Student: The target is a bacterial glutaredoxin domain-containing protein: MEFLLFTYPNCPKCEELKKYLKETNFEGQECSLVLKESKIKIREFLKFIKRDDKGAVIIPTLILQEDGQAVAVLNNREELEDWLRSRA

The starting nanobody, numbered sequentially, is: QVQLQESGGGLVQAGGSLKLSCTASGLTSNPLLMGWFRQIARKKREFVASIHGFSGRTNYLDSVKGRFIISRDDAKNTLYLQMNSLKPEDTAVYYCAAANNVRSRTSVRGYDYWGQGTQVTVSS

Predicted complex (target, then binder):
């Protein structure tokens, strides 16, 4: 299981997810959207990413991948925990 | 509100073909998983085919493999099932299904949204 975690600075929900992910054996990377390469990377997933009422991408966005295939798009720790349970 | 609407069902002779369509509305993002299930009279819904929204990877029920082709057009929010070489045993109500995240590709419990179904009848 690999992850891409899209974040911004000063994001408590981002820090909560990062902390939780360190407790897993998932490999992956944080993609801060202040960086140009992260803004380019997120484009691959935009069709599947959730947006708020104003159309803005919801942050954090966590992409989980198995064998190069995105299997989950998640926005907080509770969603990640729920999704992991639903796969059991 | 996410709604799925199937179309394209009907009566066809054995050996014939039909193409089912399923149009999705009310989506805020594309689902990662879409699929077709069918219900033969007095039986449980069974998995027929699934397609992954990002990779396009497909899975098929063994008895339809090579005869049925699943595809999706994300620009039109539409899922298709091309059914070739139809047999009387393919007679069923066909349901479109979608899931935002992949939990199980082949289980009814892995899908969040369902259409109302379309009848396919294959005569001998």
């Amino acid at each position: 299981m690999e992850f891409l975690l899209f974040t911004y600075p000063n994001c408590p929900k981002c820090e909560e997810l990062k902390k939780y992910l360190k407790e897993t054996n998932f490999e992956g990377q944080e993609c801060s959207l202040v960086l140009k390469e992260s803004k380019i990377k997120i484009r691959e997933f935009l069709k599947f990413i959730k947006r708020d009422d104003k159309g803005a991408v919801i942050i954090p966005t966590l992409i989980l991948q198995e064998d190069g295939q995105a299997v989950a798009v998640l926005n907080n720790r509770e969603e990640l925990e729920d999704w992991l349970r639903s796969r059991a | 509100q996410v709604q799925l609407q199937e179309s394209g069902g009907g009566l066809v002779q054995a050996g014939g073909s039909l193409k089912l369509s399923c149009t999705a509305s009310g989506l805020t993002s594309n689902p990662l998983l879409m699929g077709w299930f069918r219900q033969i009279a007095r039986k449980k819904r069974e998995f027929v085919a699934s397609i992954h929204g990002f990779s396009g990877r497909t899975n098929y029920l063994d008895s339809v493999k090579g005869r049925f082709i699943i595809s999706r057009d994300d620009a039109k929010n539409t899922l298709y099932l091309q059914m070739n070489s139809l047999k009387p045993e393919d007679t069923a109500v066909y349901y479109c299904a979608a899931a935002n995240n992949v939990r199980s590709r082949t289980s009814v419990r892995g899908y969040d949204y369902w259409g109302q179904g379309t009848q396919v009848t294959v005569s001998s």

Tutor: All the structures and binding changes here are computed predictions, not experimental observations.

Student: In the binder's CDR1, S29 rests against the target's F48. Would S29L help or hurt the interaction?

Tutor: Hurt, by the prediction, so the starting design remains the baseline. Leucine keeps F48 and also reaches the target's K50. The extra reach brings no benefit, perhaps because this spot suits a polar side chain.

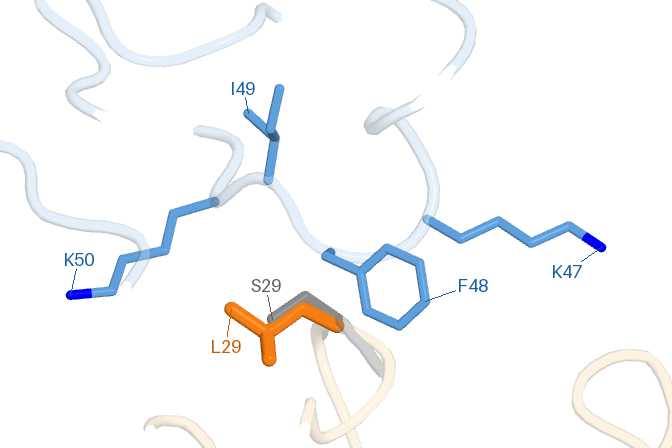
S29L near target residues K47 to K50, with the old side chain gray, the new one orange and the target blue. The close-ups each come from a single predicted structure, whose polar contacts are dashed; the text follows the consensus of the predictions, so the two can differ.

Student: The binder's S55, in CDR2, packs against the target's Q69 and hydrogen-bonds to it. Is binding diminished in the S55V variant?

Tutor: No, predicted binding is about the same, and the baseline stays. Valine only grazes the target's G68 and Q69. The binder's H52 trades its bond to the A70 backbone for one to Q69, and its F54 gains contact with A70, which may compensate.

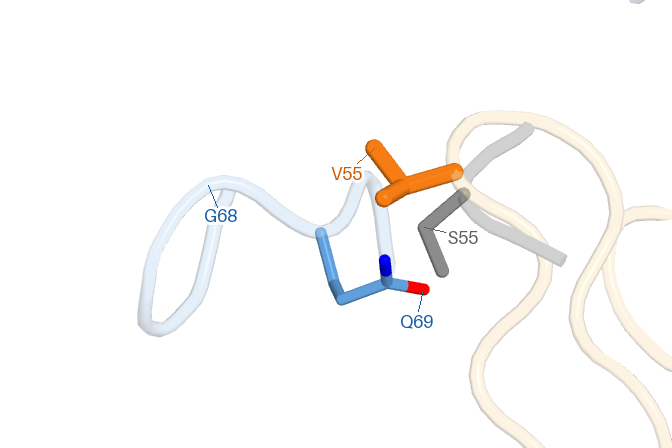
S55V beside target residues G68 and Q69.

Student: R57, also in CDR2, just brushes the target's Q69. Would R57K hurt the binder's grip?

Tutor: No, binding is expected to hold steady, so we keep arginine. Lysine packs against Q69, and the binder's V102 gains a backbone hydrogen bond to the target's R87. Trading one long positive side chain for another at the periphery seems to matter little.

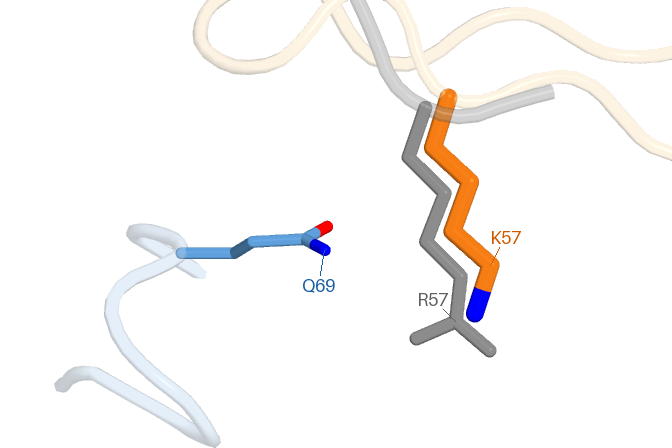
R57K beside the target's Q69.

Student: The binder's L32, in CDR1, touches both F48 on a target helix and A70, V71 and A72 on a target strand. Evaluate L32M: better, worse or equivalent?

Tutor: A worse binder, as modelled, so leucine stays. Methionine loses A72 while keeping the others, though the V102 bond to R87 appears again. Leucine's branched end probably fills this hydrophobic space better than a slender, flexible chain.

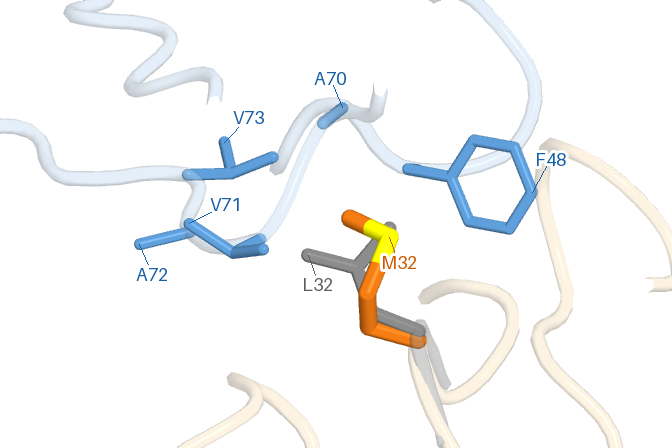
L32M among target residues F48 and A70 to V73.

Student: Back to the binder's S29, against the target's F48. Should I worry that S29N might wreck binding?

Tutor: No, it is predicted to enhance it, and this variant becomes the baseline. Asparagine still packs on F48 and adds a hydrogen bond to its backbone. An amide plausibly suits the end of a helix, where backbone carbonyls often lack partners.

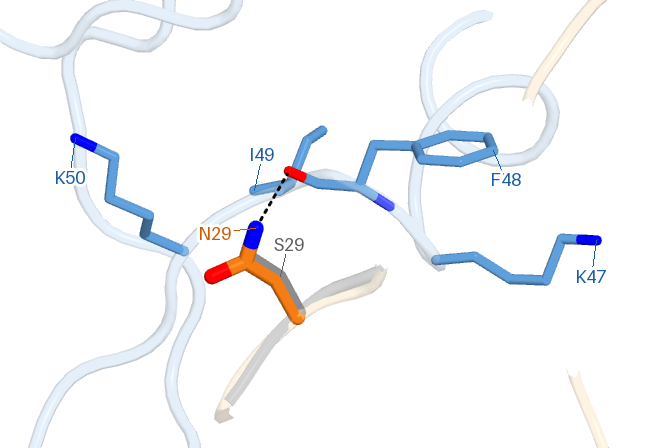
S29N near target residues K47 to K50.

Student: In CDR3, N101 packs against the target's A72 and hydrogen-bonds to the V73 backbone. Would you expect N101W to destabilise the complex?

Tutor: Yes, the predicted loss is large, and we keep asparagine. The variant has no reliable pose, so I can't describe its contacts. Tryptophan may be too bulky to lie against the strand and reproduce that bond.

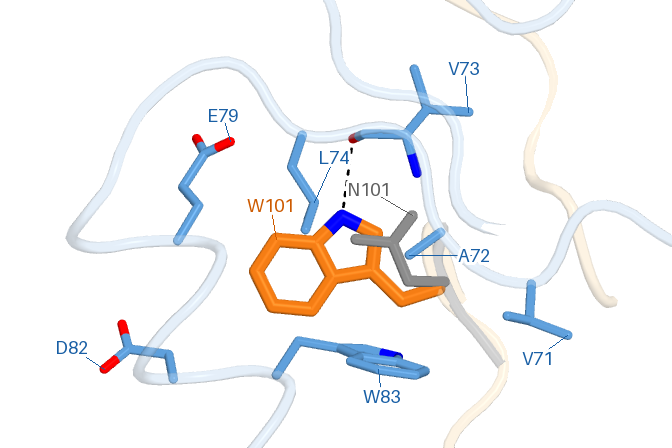
N101W with target residues V71 to L74, E79, D82 and W83.

Student: The binder's R103, further along CDR3, leans on S86 in the target's last helix. Would R103Y help or hurt?

Tutor: Hurt, and badly, in the prediction, so it is dropped. Tyrosine touches the target's W83 as well as S86, so lost contact isn't the explanation. Arginine's charge or flexibility may be what counts.

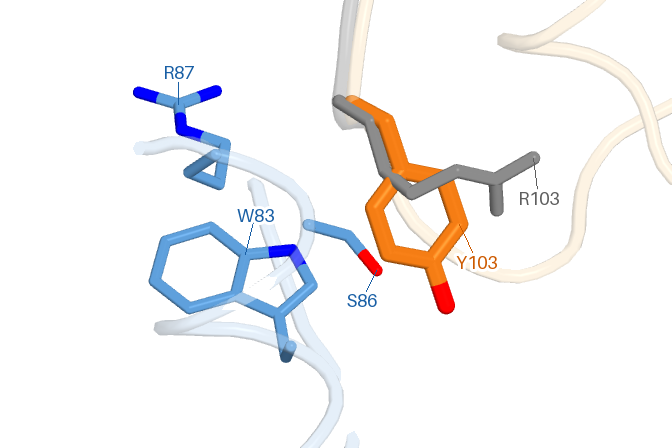
R103Y beside target residues W83, S86 and R87.

Student: Taking that same arginine against the target's S86, is binding diminished in the R103L variant?

Tutor: Yes, computed binding is diminished, and the baseline is unchanged. Leucine touches the target's W83, S86 and R87. Both replacements touch more of the helix yet fare worse, which suggests a preference for a long, charged side chain.

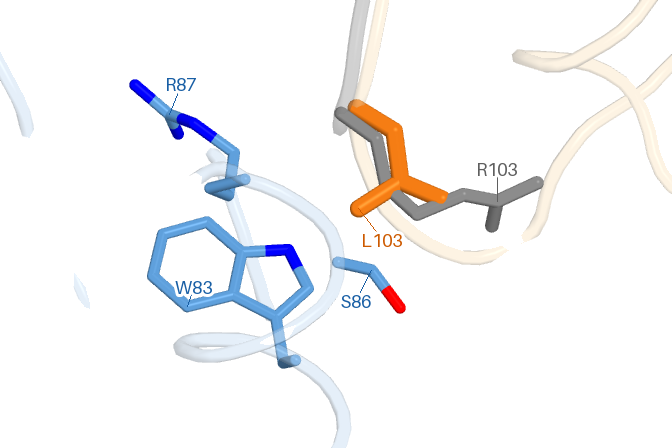
R103L beside target residues W83, S86 and R87.

Student: N30 in CDR1 packs against the target's K47 and F48, and shares a backbone-to-backbone hydrogen bond with K47. Would N30L hurt the grip?

Tutor: No, it is predicted to improve it, so N30L joins S29N in the baseline. The contacts are the same, including the backbone bond, which needs no particular side chain. Leucine may sit more comfortably against the F48 ring and the hydrocarbon stretch of K47.

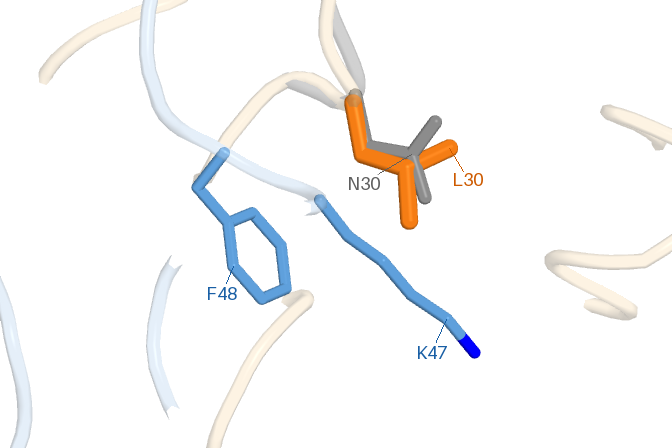
N30L against target residues K47 and F48.

Student: Return to the binder's N101, which touches the target's A72 and bonds to the V73 backbone. How would you evaluate N101L?

Tutor: As a far worse binder in the prediction, again without a trustworthy pose, so N101 stays. Leucine is close to asparagine in size, so bulk alone is an unlikely explanation. The amide's hydrogen bond is probably what both replacements lack.

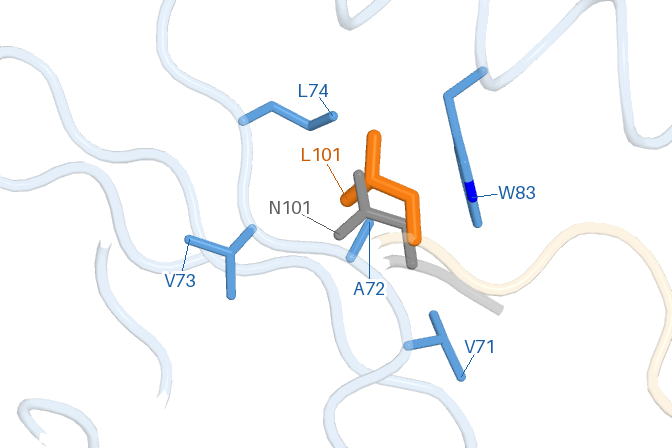
N101L laid onto the earlier design's pose, with target residues V71 to L74 and W83.

Student: H52 in CDR2 packs on the target's Q69 and hydrogen-bonds to the A70 backbone. I'm worried about H52N. Should I be?

Tutor: Yes, binding is predicted to worsen, so histidine stays. Asparagine keeps both contacts and adds a bond to Q69, while the binder's F54 and R57 gain contacts with A70 and the D67 backbone. But in CDR1, L30 loses its packing and backbone bond with the target's K47, and N29 leaves F48 to bond to the K47 backbone. That disturbance may outweigh the gains.

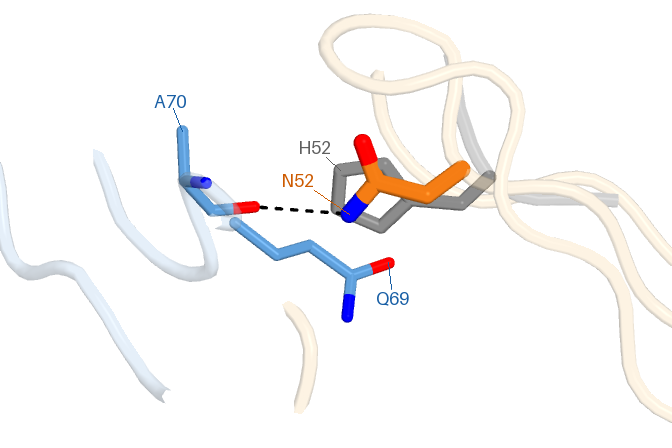
H52N beside target residues Q69 and A70.

Student: The binder's R103 still rests on the target's S86. With L30 now in the baseline, would R103L destabilise the complex?

Tutor: Yes, this time by a large predicted margin, and it is set aside. Leucine again touches W83, S86 and R87, and the binder's F54 picks up the target's E44. The contacts don't explain the loss, but arginine is preferred in both backgrounds.

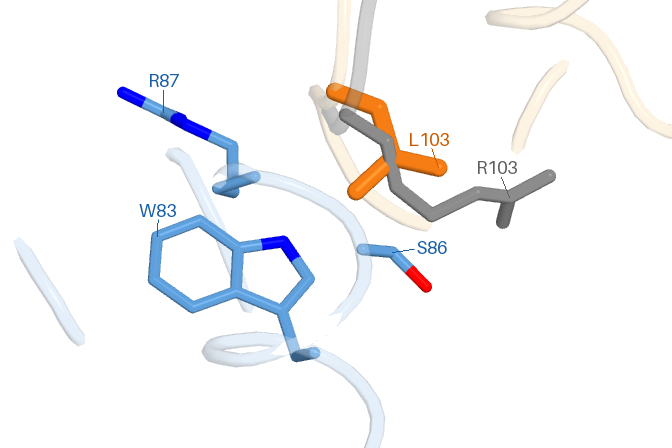
R103L with target residues W83, S86 and R87.

Student: In the current baseline, the binder's N29 packs against the target's F48. Would N29L help or hurt?

Tutor: Hurt, with a large predicted loss, so we keep N29. Leucine packs on F48 too. Asparagine's earlier hydrogen bond isn't evident in this baseline, so I can't pin the difference on it. Still, leucine has lost to both serine and asparagine, which points to a polar site.

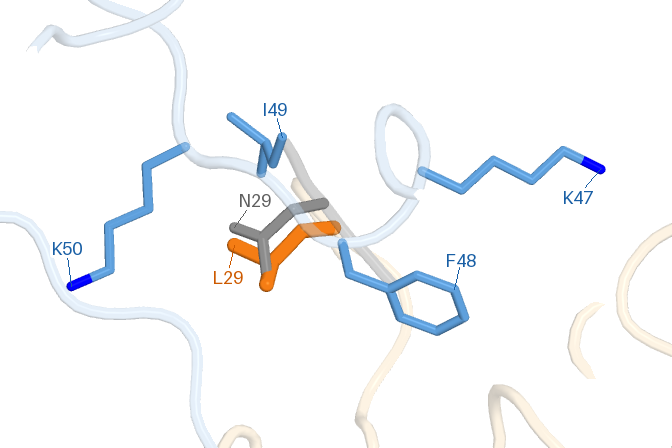
N29L near target residues K47 to K50.

Student: The binder's L32 spans the target's F48 and A70 to A72. Is binding diminished in the L32V variant?

Tutor: Yes, greatly, as modelled, and L32 stays. Valine reaches only V71. Elsewhere, the binder's H52 loses its bond to A70, S55 its packing on Q69, and R105 its bond to Q69, although F54 gains A70 and N101 gains W83. The shorter side chain probably leaves a gap that unsettles the surrounding loops.

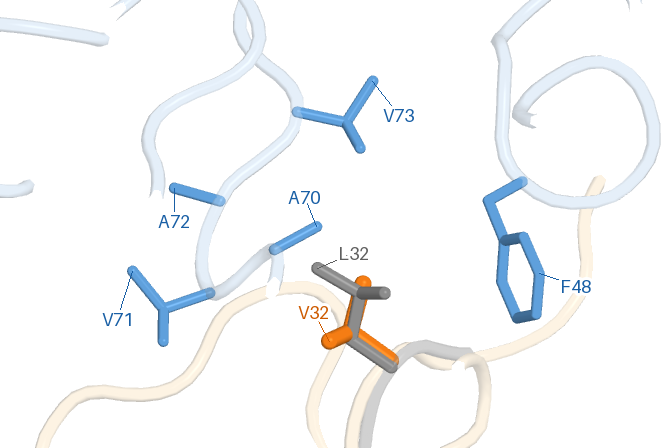
L32V among target residues F48 and A70 to V73.

Student: R105 in CDR3 hydrogen-bonds to the target's Q69. Would R105K loosen the grip?

Tutor: No, predicted binding holds steady, and the baseline stays as it is. Lysine makes no lasting contact with the target, so that bond appears dispensable, perhaps because water can satisfy these polar groups equally well.

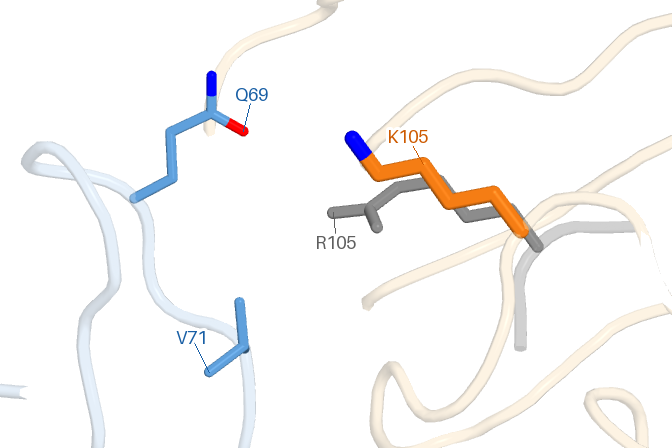
R105K near target residues Q69 and V71.

Student: F54 in CDR2 packs against the target's F45 and F48. Evaluate F54L: better, worse or equivalent?

Tutor: A better binder, by the prediction, and the new baseline. Leucine keeps both contacts, so they alone don't explain the gain. A smaller hydrophobic side chain may settle against the two rings more easily than a third ring does.

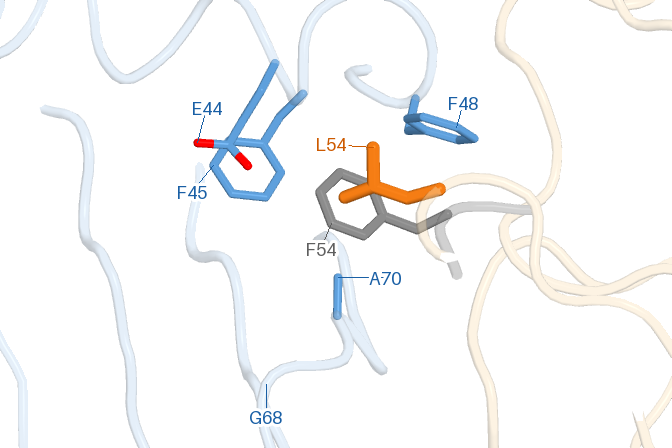
F54L with target residues E44, F45, F48, G68 and A70.

Student: The binder's L30 packs on the target's K47 and F48, with a backbone bond to K47. Should I worry about L30D?

Tutor: No, the prediction leaves binding about the same, so L30 stays. Aspartate keeps those contacts and adds a salt bridge to K47. That attraction may offset the loss of leucine's hydrophobic surface, giving two ways to serve one site.

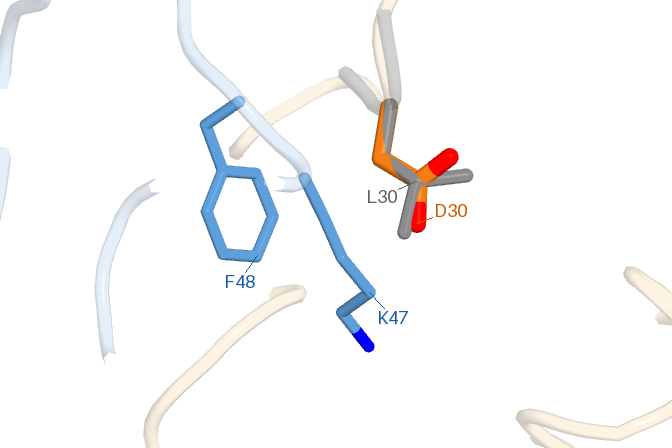
L30D against target residues K47 and F48.

Student: Which design comes out best overall?

Tutor: The one carrying S29N, N30L and F54L, which is predicted to bind far better than the start, with a confidently modelled interface: QVQLQESGGGLVQAGGSLKLSCTASGLTNLPLLMGWFRQIARKKREFVASIHGLSGRTNYLDSVKGRFIISRDDAKNTLYLQMNSLKPEDTAVYYCAAANNVRSRTSVRGYDYWGQGTQVTVSS

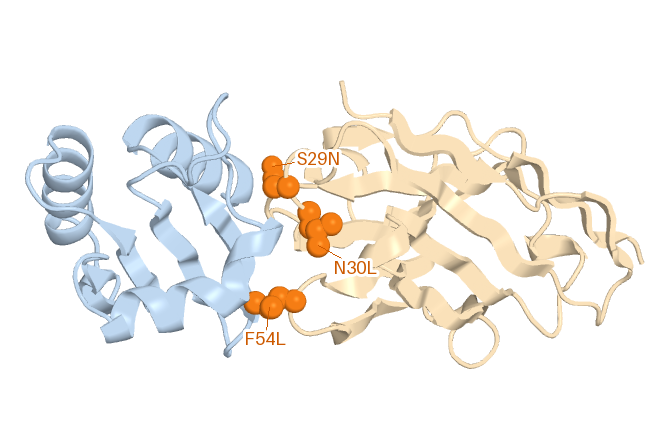
The final complex, with the target pale blue, the binder pale orange and the side chains that differ from the start as orange spheres.

Student: So what does this target want from a binder?

Tutor: The predictions favor hydrophobic packing of the right shape around the target's F45, F48 and A70 to A72. That means leucine at binder position 32, rather than methionine or valine, and leucine over phenylalanine at 54. Beside the target's K47 and F48, they favor asparagine at 29 and either leucine or aspartate at 30.

Along the target's strand, they favor backbone hydrogen bonds: the binder's H52 to A70, N101 to V73, and V102 to V71, though V102 itself is untested. Against the last helix, they favor arginine at 103. Binder positions 55, 57 and 105, around the target's Q69, tolerate the replacements tried.

They argue against leucine at 29, asparagine at 52, leucine or tryptophan at 101, and leucine or tyrosine at 103, even where the new side chain touches more of the target.